# Fitting a nanobody to an acidic helical surface

How does a binder grip a surface where charged and oily side chains lie side by side? Carboxylates are costly to take out of water without a polar partner, while hydrocarbon favors being covered. The target here, a type II toxin-antitoxin system RelE/ParE family toxin from the Chryseobacterium group, poses this problem at a mostly helical, glutamate-rich site.

Target sequence: MFKIRWMPEAEQEYYSTLEYWIEHNKSTEYSLKIMQEVERFEEILISNPHLGKTTNTELSVLKITMLNQFYIYYKVTQRTINIIAFKSTHEDHHKHGLGI

Starting nanobody (VHH): DVQLVESGGGLVQAGGSLRLSCAASGFIPNVLATYWGRQAPGKGREWVSGIFERYGEAAYASSVKGRFTISRDNAKNTLYLQMNNLKPEDTALYYCARSPRYTTRPSPYDYWGQGTQVTVSS

The predicted pose of the binder on its target:
Amino acid sequence: MFKIRWMPEAEQEYYSTLEYWIEHNKSTEYSLKIMQEVERFEEILISNPHLGKTTNTELSVLKITMLNQFYIYYKVTQRTINIIAFKSTHEDHHKHGLGI
Amino acid sequence: DVQLVESGGGLVQAGGSLRLSCAASGFIPNVLATYWGRQAPGKGREWVSGIFERYGEAAYASSVKGRFTISRDNAKNTLYLQMNNLKPEDTALYYCARSPRYTTRPSPYDYWGQGTQVTVSS
């Protein structure tokens, strides 16, 4: 059975996103929705590790679009799904060094 | 030694109110979320309400929003759940937890109390 591993940088990006939306909206509602959707995709990826679109063939990086607002970048190694980045679709992520 | 002890459960008629308490002792490092969960007979554990520790902001499951209020008293190291307008569907074992992660899913790595029973009659 596959397991999910969040790389430290990806986890920090994810938590920072949750915290940003709490502060921006003065409400936990959207961040709760983000958390529930992330948890849903984690379950899907465990059952179907290669669901995402290939974004970098040489680095074997896959991407999932979530809520039409976020990208989850990950790699599959042995029986582990490694979440390597969590980015906004409008973020300037080309400058933040995904190696892709 | 970490202990979480829930109290305040009981039998109440539909439409009634209860206030649950969770007294904590001991030190739990790296807590990001403090929350109430529940487990109804024959069902899995369900997240009910929690606090994002870094901001102190409350969150609620849609089934309880507007009826339940989470709060705490840091001087007493005690977490509360005020439950108003109770429904038979709210019947469950209620437990408090501390988690090192932002999550809405119960985890075996969370610190858990043993729970307090809430029973709502029709």

All structures and binding outcomes below are computed predictions, not measurements. Residues are numbered sequentially along each chain, without an antibody numbering scheme.

At the start, the binder's CDR2 loop sets Phe52 against target Ile22, Thr28 and Met35, while its CDR3 loop reaches from target Glu11 to Glu43. Each mutant is built on the working design, the best so far, and compared with it. All substitutions are in the binder.

## p.Tyr55Arg, p.Tyr102Arg and p.Arg105His

What happens when two tyrosines become arginines and an arginine becomes histidine?

Prediction: The modelled interface deteriorates sharply, and the mutant cannot be placed reliably. In the working design, both tyrosines lie against target Glu19, and binder Arg105 forms salt bridges with target Glu39 and Glu43. Arginine may be a poor stand-in for a ring even beside an acid, but no single substitution can be blamed.

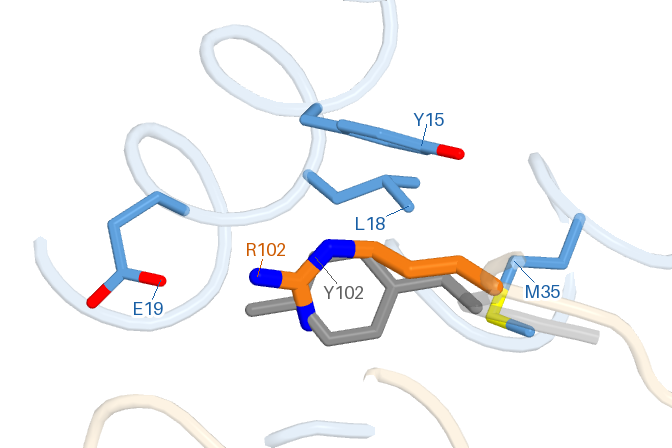
Close-up of p.Tyr102Arg, with the old side chain in gray, the new one in orange, and target Tyr15, Leu18, Glu19 and Met35 in blue. Only one of the repeated predictions is pictured each time, with dashes for its possible hydrogen bonds; the text follows the consensus of the predictions, so the two can differ.

## p.Glu57Asp, p.Tyr102Arg and p.Arg105Gln

How does arginine at 102 fare alongside aspartate at 57 and glutamine at 105?

Prediction: Again the modelled interface deteriorates greatly, leaving no trustworthy pose. Both mutants so far remove binder Tyr102, which covers target Tyr15 and Leu18 and hydrogen-bonds to target Glu19. That makes it a suspect, although both also remove binder Arg105.

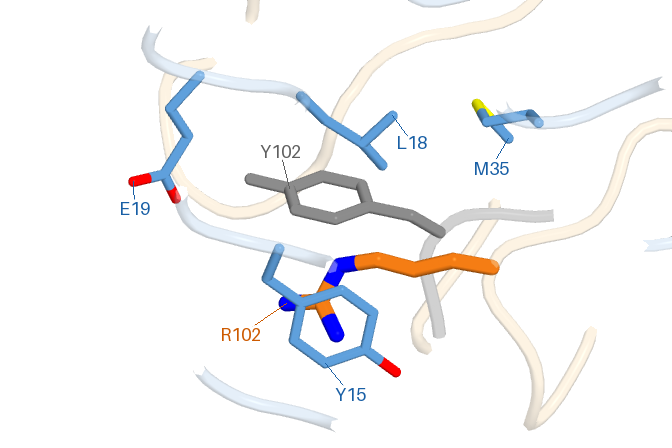
The p.Tyr102Arg substitution beside target Tyr15, Leu18, Glu19 and Met35.

## p.Tyr55Phe

Does removing the hydroxyl from binder Tyr55 matter?

Prediction: The modelled interface is essentially unchanged, so the starting design stays. Phenylalanine still meets target Glu19 and adds target Ile22, while binder Phe52 loses target Thr28. The hydroxyl appears dispensable in this setting.

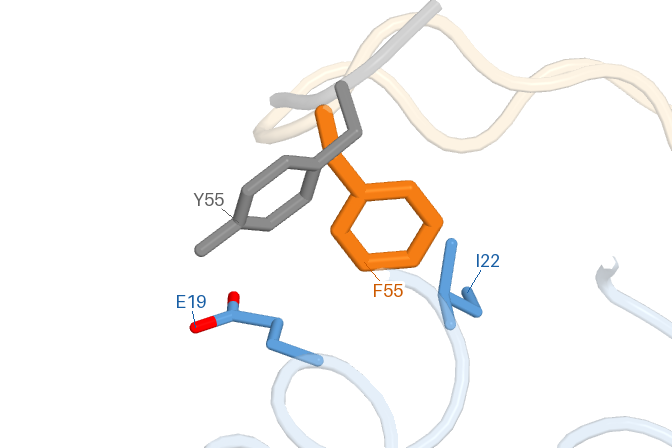
The p.Tyr55Phe substitution with target Glu19 and Ile22.

## p.Glu57Asp

What follows from shortening the acid at 57 by one carbon?

Prediction: The modelled interface deteriorates. Glutamate rests against target Ile22, whereas aspartate hydrogen-bonds to target Thr28, and the pose shifts. New contacts form, including a salt bridge from binder Arg54 to target Glu23, but binder Leu32, Trp47 and Phe52 part from target Tyr15, Leu32 and Ile22, respectively. The gains apparently do not repay that lost packing.

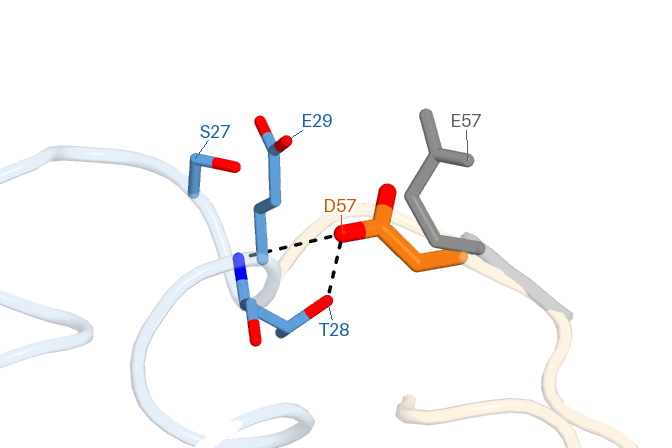
The p.Glu57Asp substitution near target Ser27, Thr28 and Glu29, with the old binder laid onto the new pose.

## p.Glu57Leu

What if the same glutamate becomes leucine?

Prediction: The modelled interface improves, and this mutant becomes the working design. Position 57 now leans on target Thr28 instead of Ile22. Binder Tyr102 gains a backbone hydrogen bond to target Tyr15, while binder Ala59 and Thr104 lose their packing against target Thr28 and Met35, respectively. Removing a negative charge near an acidic surface is a plausible reason for the gain.

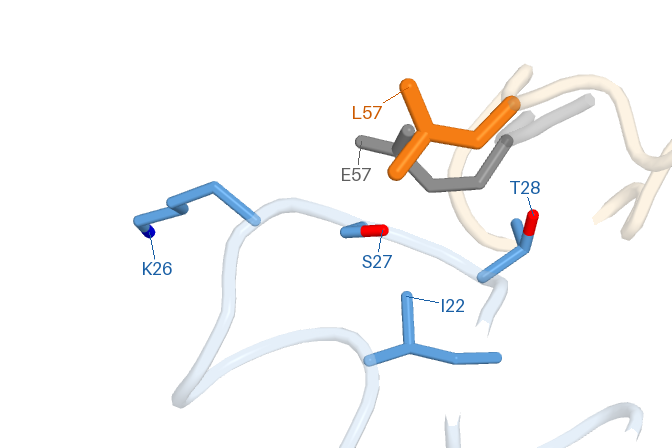
The p.Glu57Leu substitution among target Ile22, Lys26, Ser27 and Thr28.

## p.Phe52Trp

How does the site respond to a larger ring at 52?

Prediction: A large deterioration of the modelled interface follows. Tryptophan keeps target Ile22 and Met35 and exchanges target Thr28 for Leu18 and Ser31. These contacts do not explain the drop, though the bulkier indole may fit less comfortably.

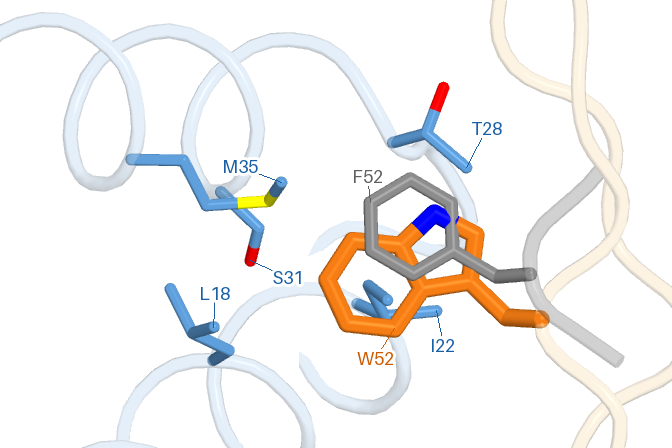
The p.Phe52Trp substitution with target Leu18, Ile22, Thr28, Ser31 and Met35.

## p.Arg54Thr

What does exchanging arginine for threonine at 54 do?

Prediction: The modelled interface deteriorates. Both side chains touch target Glu19, but arginine's salt bridge gives way to a hydrogen bond from a neutral group. This carboxylate probably prefers a positively charged partner.

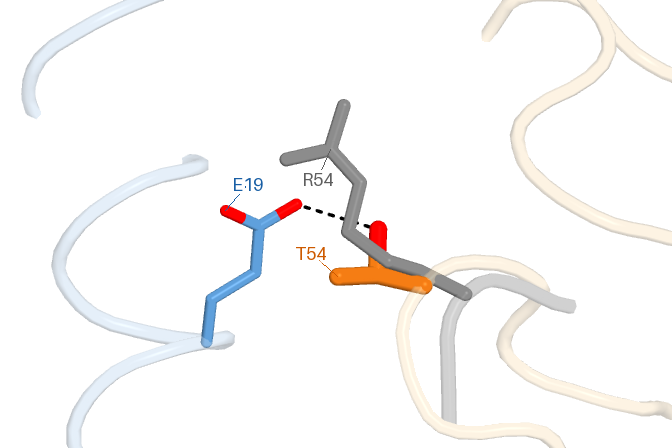
The p.Arg54Thr substitution next to target Glu19.

## p.Phe52Ser, p.Ala58Thr and p.Thr103Asn

What comes of placing small polar side chains at 52, 58 and 103?

Prediction: The modelled interface deteriorates severely, with no dependable pose. Serine cannot supply the nonpolar surface that binder Phe52 offers target Ile22 and Met35. The other substitutions might disturb hydrogen bonds from the binder's Ala58 backbone to target Thr28 and from binder Thr103 to target Glu39, but the effects cannot be separated.

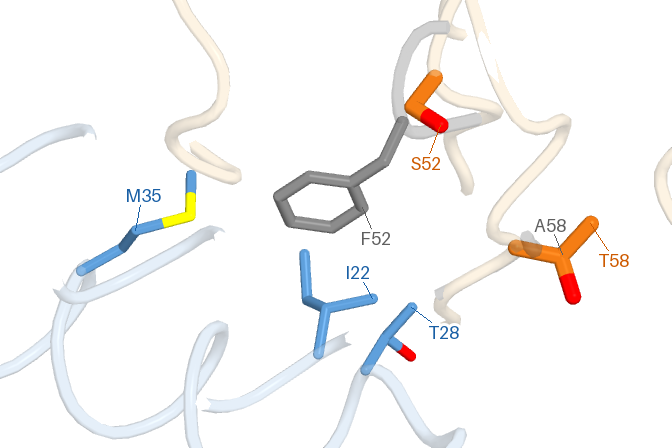
The p.Phe52Ser and p.Ala58Thr substitutions, laid onto the earlier design's pose, near target Ile22, Thr28 and Met35.

## p.Phe52Gln, p.Tyr102Trp and p.Thr104Phe

What if CDR2 gives up a ring while CDR3 gains aromatic bulk?

Prediction: The modelled interface deteriorates heavily, and the mutant's position is uncertain. The packing rings at binder positions 52 and 102 both change, and the hydroxyl linking binder Thr104 to target Glu39 disappears. Any of these could contribute.

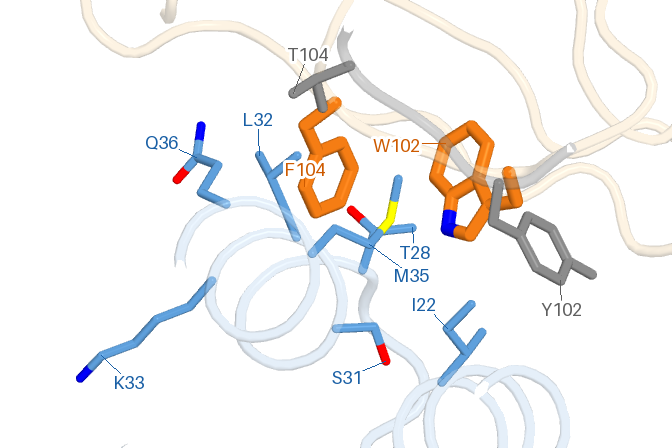
The p.Tyr102Trp and p.Thr104Phe substitutions, laid onto the earlier design's pose, with target residues including Ile22, Leu32, Met35 and Gln36.

## p.Leu57Tyr, p.Arg101Lys and p.Thr104Leu

How do tyrosine at 57, lysine at 101 and leucine at 104 work together?

Prediction: The modelled interface holds about level, and the mutant is not kept. Binder Tyr57 adds target Ile22 and Lys26, and binder Lys101 preserves the salt bridge to target Glu11. Binder Leu104 trades a side-chain hydrogen bond to target Glu39 for packing along target Leu32, Met35, Gln36 and Glu39. Binder Tyr55 loses target Ile22, so gains and losses may cancel.

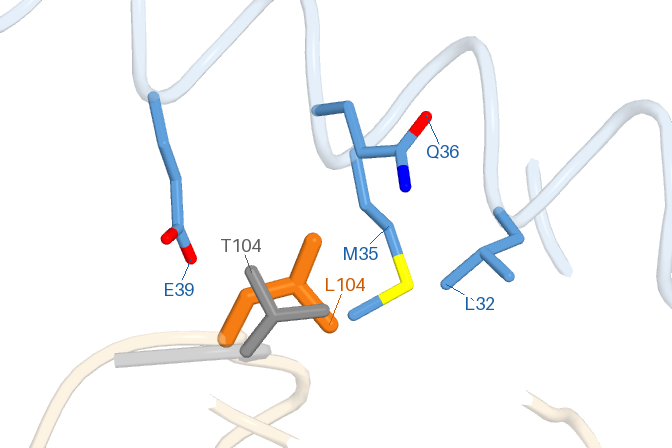
The p.Thr104Leu substitution with target Leu32, Met35, Gln36 and Glu39.

## p.Tyr102Met

What happens when flexible methionine replaces the ring at 102?

Prediction: The modelled interface deteriorates markedly. Methionine still reaches target Tyr15 and Leu18, but loses the packing against target Glu19 and Met35 and the hydrogen bonds to target Tyr15 and Glu19. Hydrophobicity alone seems insufficient here.

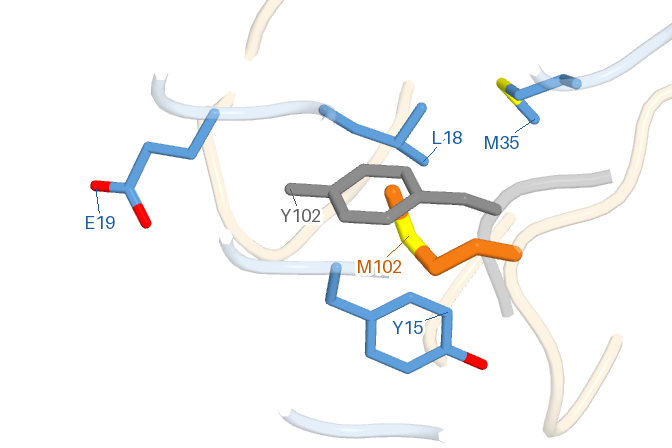
The p.Tyr102Met substitution beside target Tyr15, Leu18, Glu19 and Met35.

## p.Arg101Ala

What is the effect of trimming binder Arg101 to alanine?

Prediction: The modelled interface deteriorates. The salt bridge to target Glu11 vanishes, and alanine only grazes target Tyr15. A long, positive side chain may be useful here, since a new bridge from binder Arg105 to target Glu42 does not make up the difference.

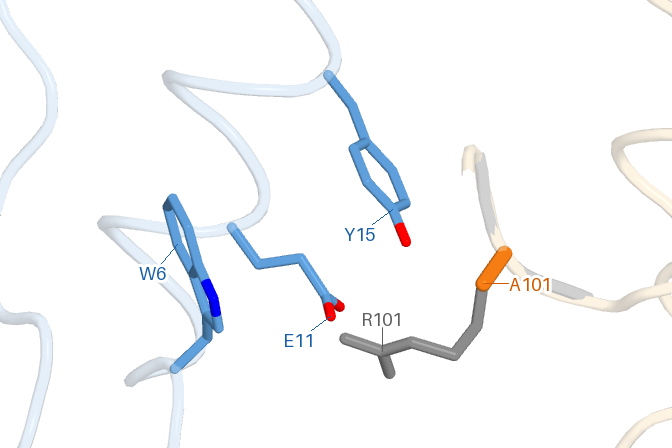
The p.Arg101Ala substitution near target Trp6, Glu11 and Tyr15.

## p.Tyr55Phe with leucine at 57

What does removing the hydroxyl at 55 do in the present working design?

Prediction: The modelled interface improves greatly, and the substitution is carried forward. Either ring lies against target Glu19, Ile22 and Glu23, and binder Leu57 loses target Thr28, so the contacts do not explain the gain. With leucine at 57, Tyr55 already touches more of the target than at the start, and perhaps its hydroxyl is now costly to bury. That could be why the same substitution makes little difference in the starting design.

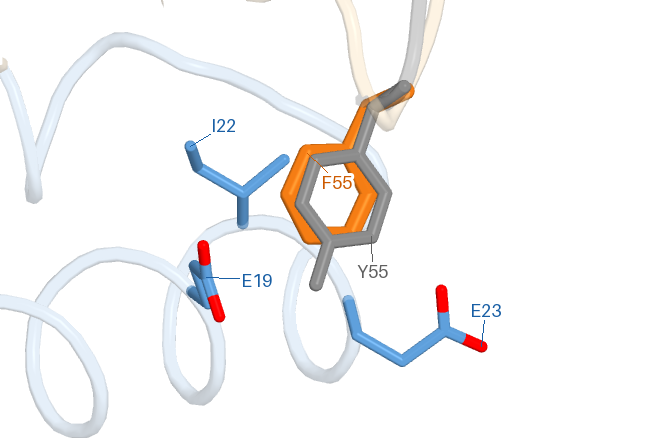
The p.Tyr55Phe substitution with target Glu19, Ile22 and Glu23.

## p.Tyr102Trp

How does tryptophan alone compare with tyrosine at 102?

Prediction: The modelled interface deteriorates steeply. Tryptophan covers target Tyr15, Leu18 and Glu19, but loses tyrosine's hydrogen bonds and its contact with target Met35. Together with the methionine result, this suggests that the site favors tyrosine's combination of shape and hydroxyl.

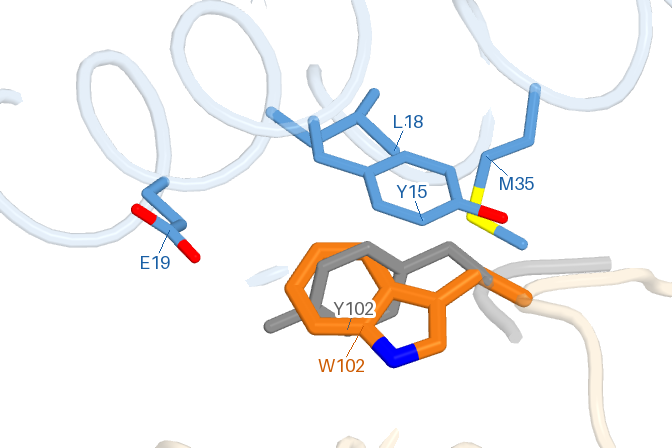
The p.Tyr102Trp substitution beside target Tyr15, Leu18, Glu19 and Met35.

## p.Phe52Val, p.Arg54His and p.Thr104Arg

Where do valine at 52, histidine at 54 and arginine at 104 lead?

Prediction: The modelled interface deteriorates drastically, and no convincing pose emerges. Valine has less reach toward target Ile22 and Met35, and mostly neutral histidine is unlikely to keep the salt bridge to target Glu19. Arginine might also crowd the spot where threonine bonds to target Glu39. Their separate roles are unresolved.

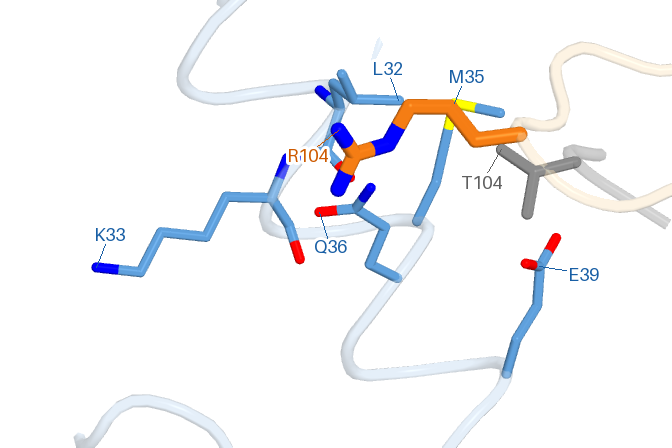
The p.Thr104Arg substitution, laid onto the earlier design's pose, near target Leu32, Lys33, Met35, Gln36 and Glu39.

## p.Ala59Gly

Does deleting the methyl group at 59 make a difference?

Prediction: The modelled interface stays much the same, and alanine is retained. Either residue only brushes target Thr28 and Leu32, so the methyl probably contributes little. Added packing elsewhere, such as binder Phe52 against target Leu32, brings no clear benefit.

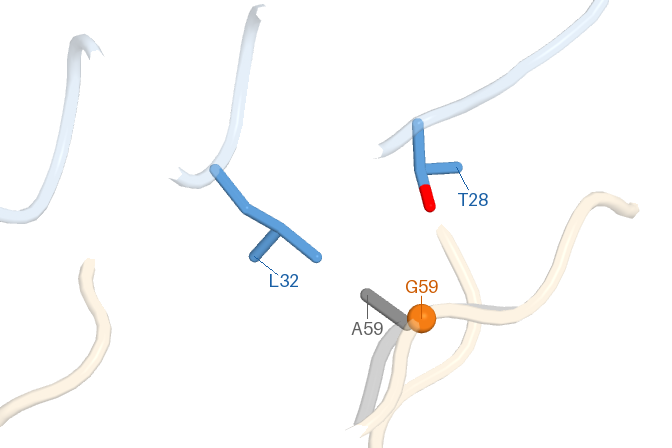
The p.Ala59Gly substitution with target Thr28 and Leu32.

## p.Arg101Lys, p.Thr104Leu and p.Pro108Lys

What if lysine at 101 and leucine at 104 are joined by lysine at 108?

Prediction: The modelled interface improves, and all three substitutions are kept. Binder Leu104 lacks threonine's hydroxyl but spreads over target Leu32, Met35, Gln36 and Glu39, retaining the backbone hydrogen bond to the last. Position 101 loses its salt bridge to target Glu11, and binder Tyr102 loses target Met35. Neither proline nor lysine at 108 makes lasting contact. Broader packing or added positive charge could be responsible, but no mutant isolates either.

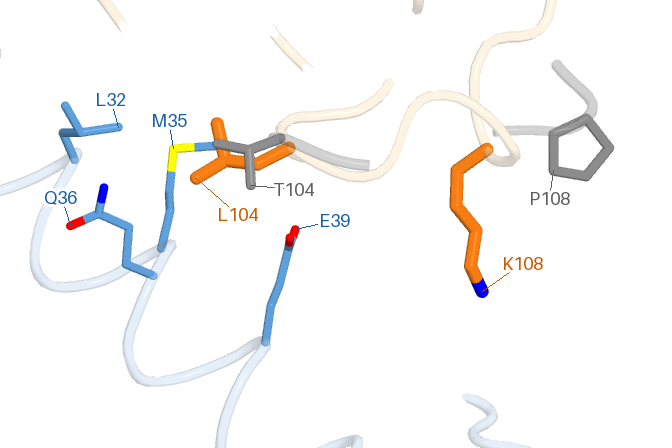
The p.Thr104Leu and p.Pro108Lys substitutions with target Leu32, Met35, Gln36 and Glu39.

## The resulting design

The best design carries p.Tyr55Phe, p.Glu57Leu, p.Arg101Lys, p.Thr104Leu and p.Pro108Lys. Its interface is confidently predicted and, as modelled, greatly improved over the start.

Final sequence: DVQLVESGGGLVQAGGSLRLSCAASGFIPNVLATYWGRQAPGKGREWVSGIFERFGLAAYASSVKGRFTISRDNAKNTLYLQMNNLKPEDTALYYCARSPKYTLRPSKYDYWGQGTQVTVSS

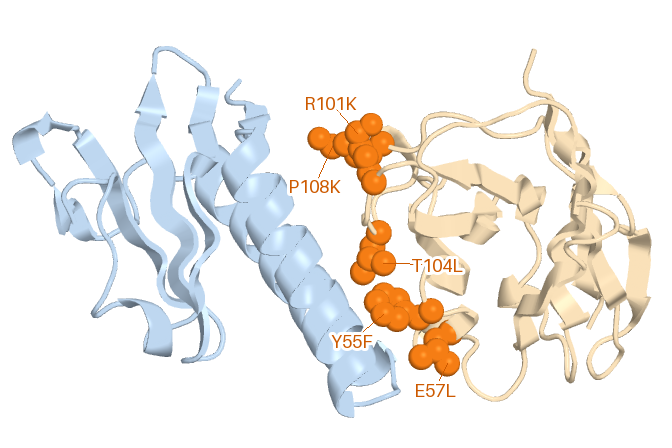
The whole final complex, with the target in pale blue, the binder in pale orange and side chains that differ from the start as orange spheres.

## What this target wants from a binder

The predictions favor closely fitted aromatic rings: binder Phe52 against target Ile22, Thr28 and Met35, and binder Tyr102 against target Tyr15 and Leu18, with a hydrogen bond to target Glu19. They prefer leucine to an acid at binder position 57 and, once it is there, phenylalanine at 55. Leucine at 104 is compatible with the patch around target Leu32 and Met35, though it is tested only in combination.

Around this packing, the favored design gives the glutamates partners. Binder Arg54 pairs with target Glu19, binder Lys65 with target Glu29, binder Thr103 with target Glu39, and binder Arg105 with target Glu42 and Glu43. Of these, only Arg54 is tested alone. At binder position 101, arginine is preferred to alanine, and lysine is tolerated in combination.

The predictions argue against enlarging either central ring to tryptophan, replacing binder Tyr102 with methionine, putting aspartate at 57, or using small neutral residues at 54 and 101. Positive charge appears useful on this acidic surface, but not at the expense of the rings.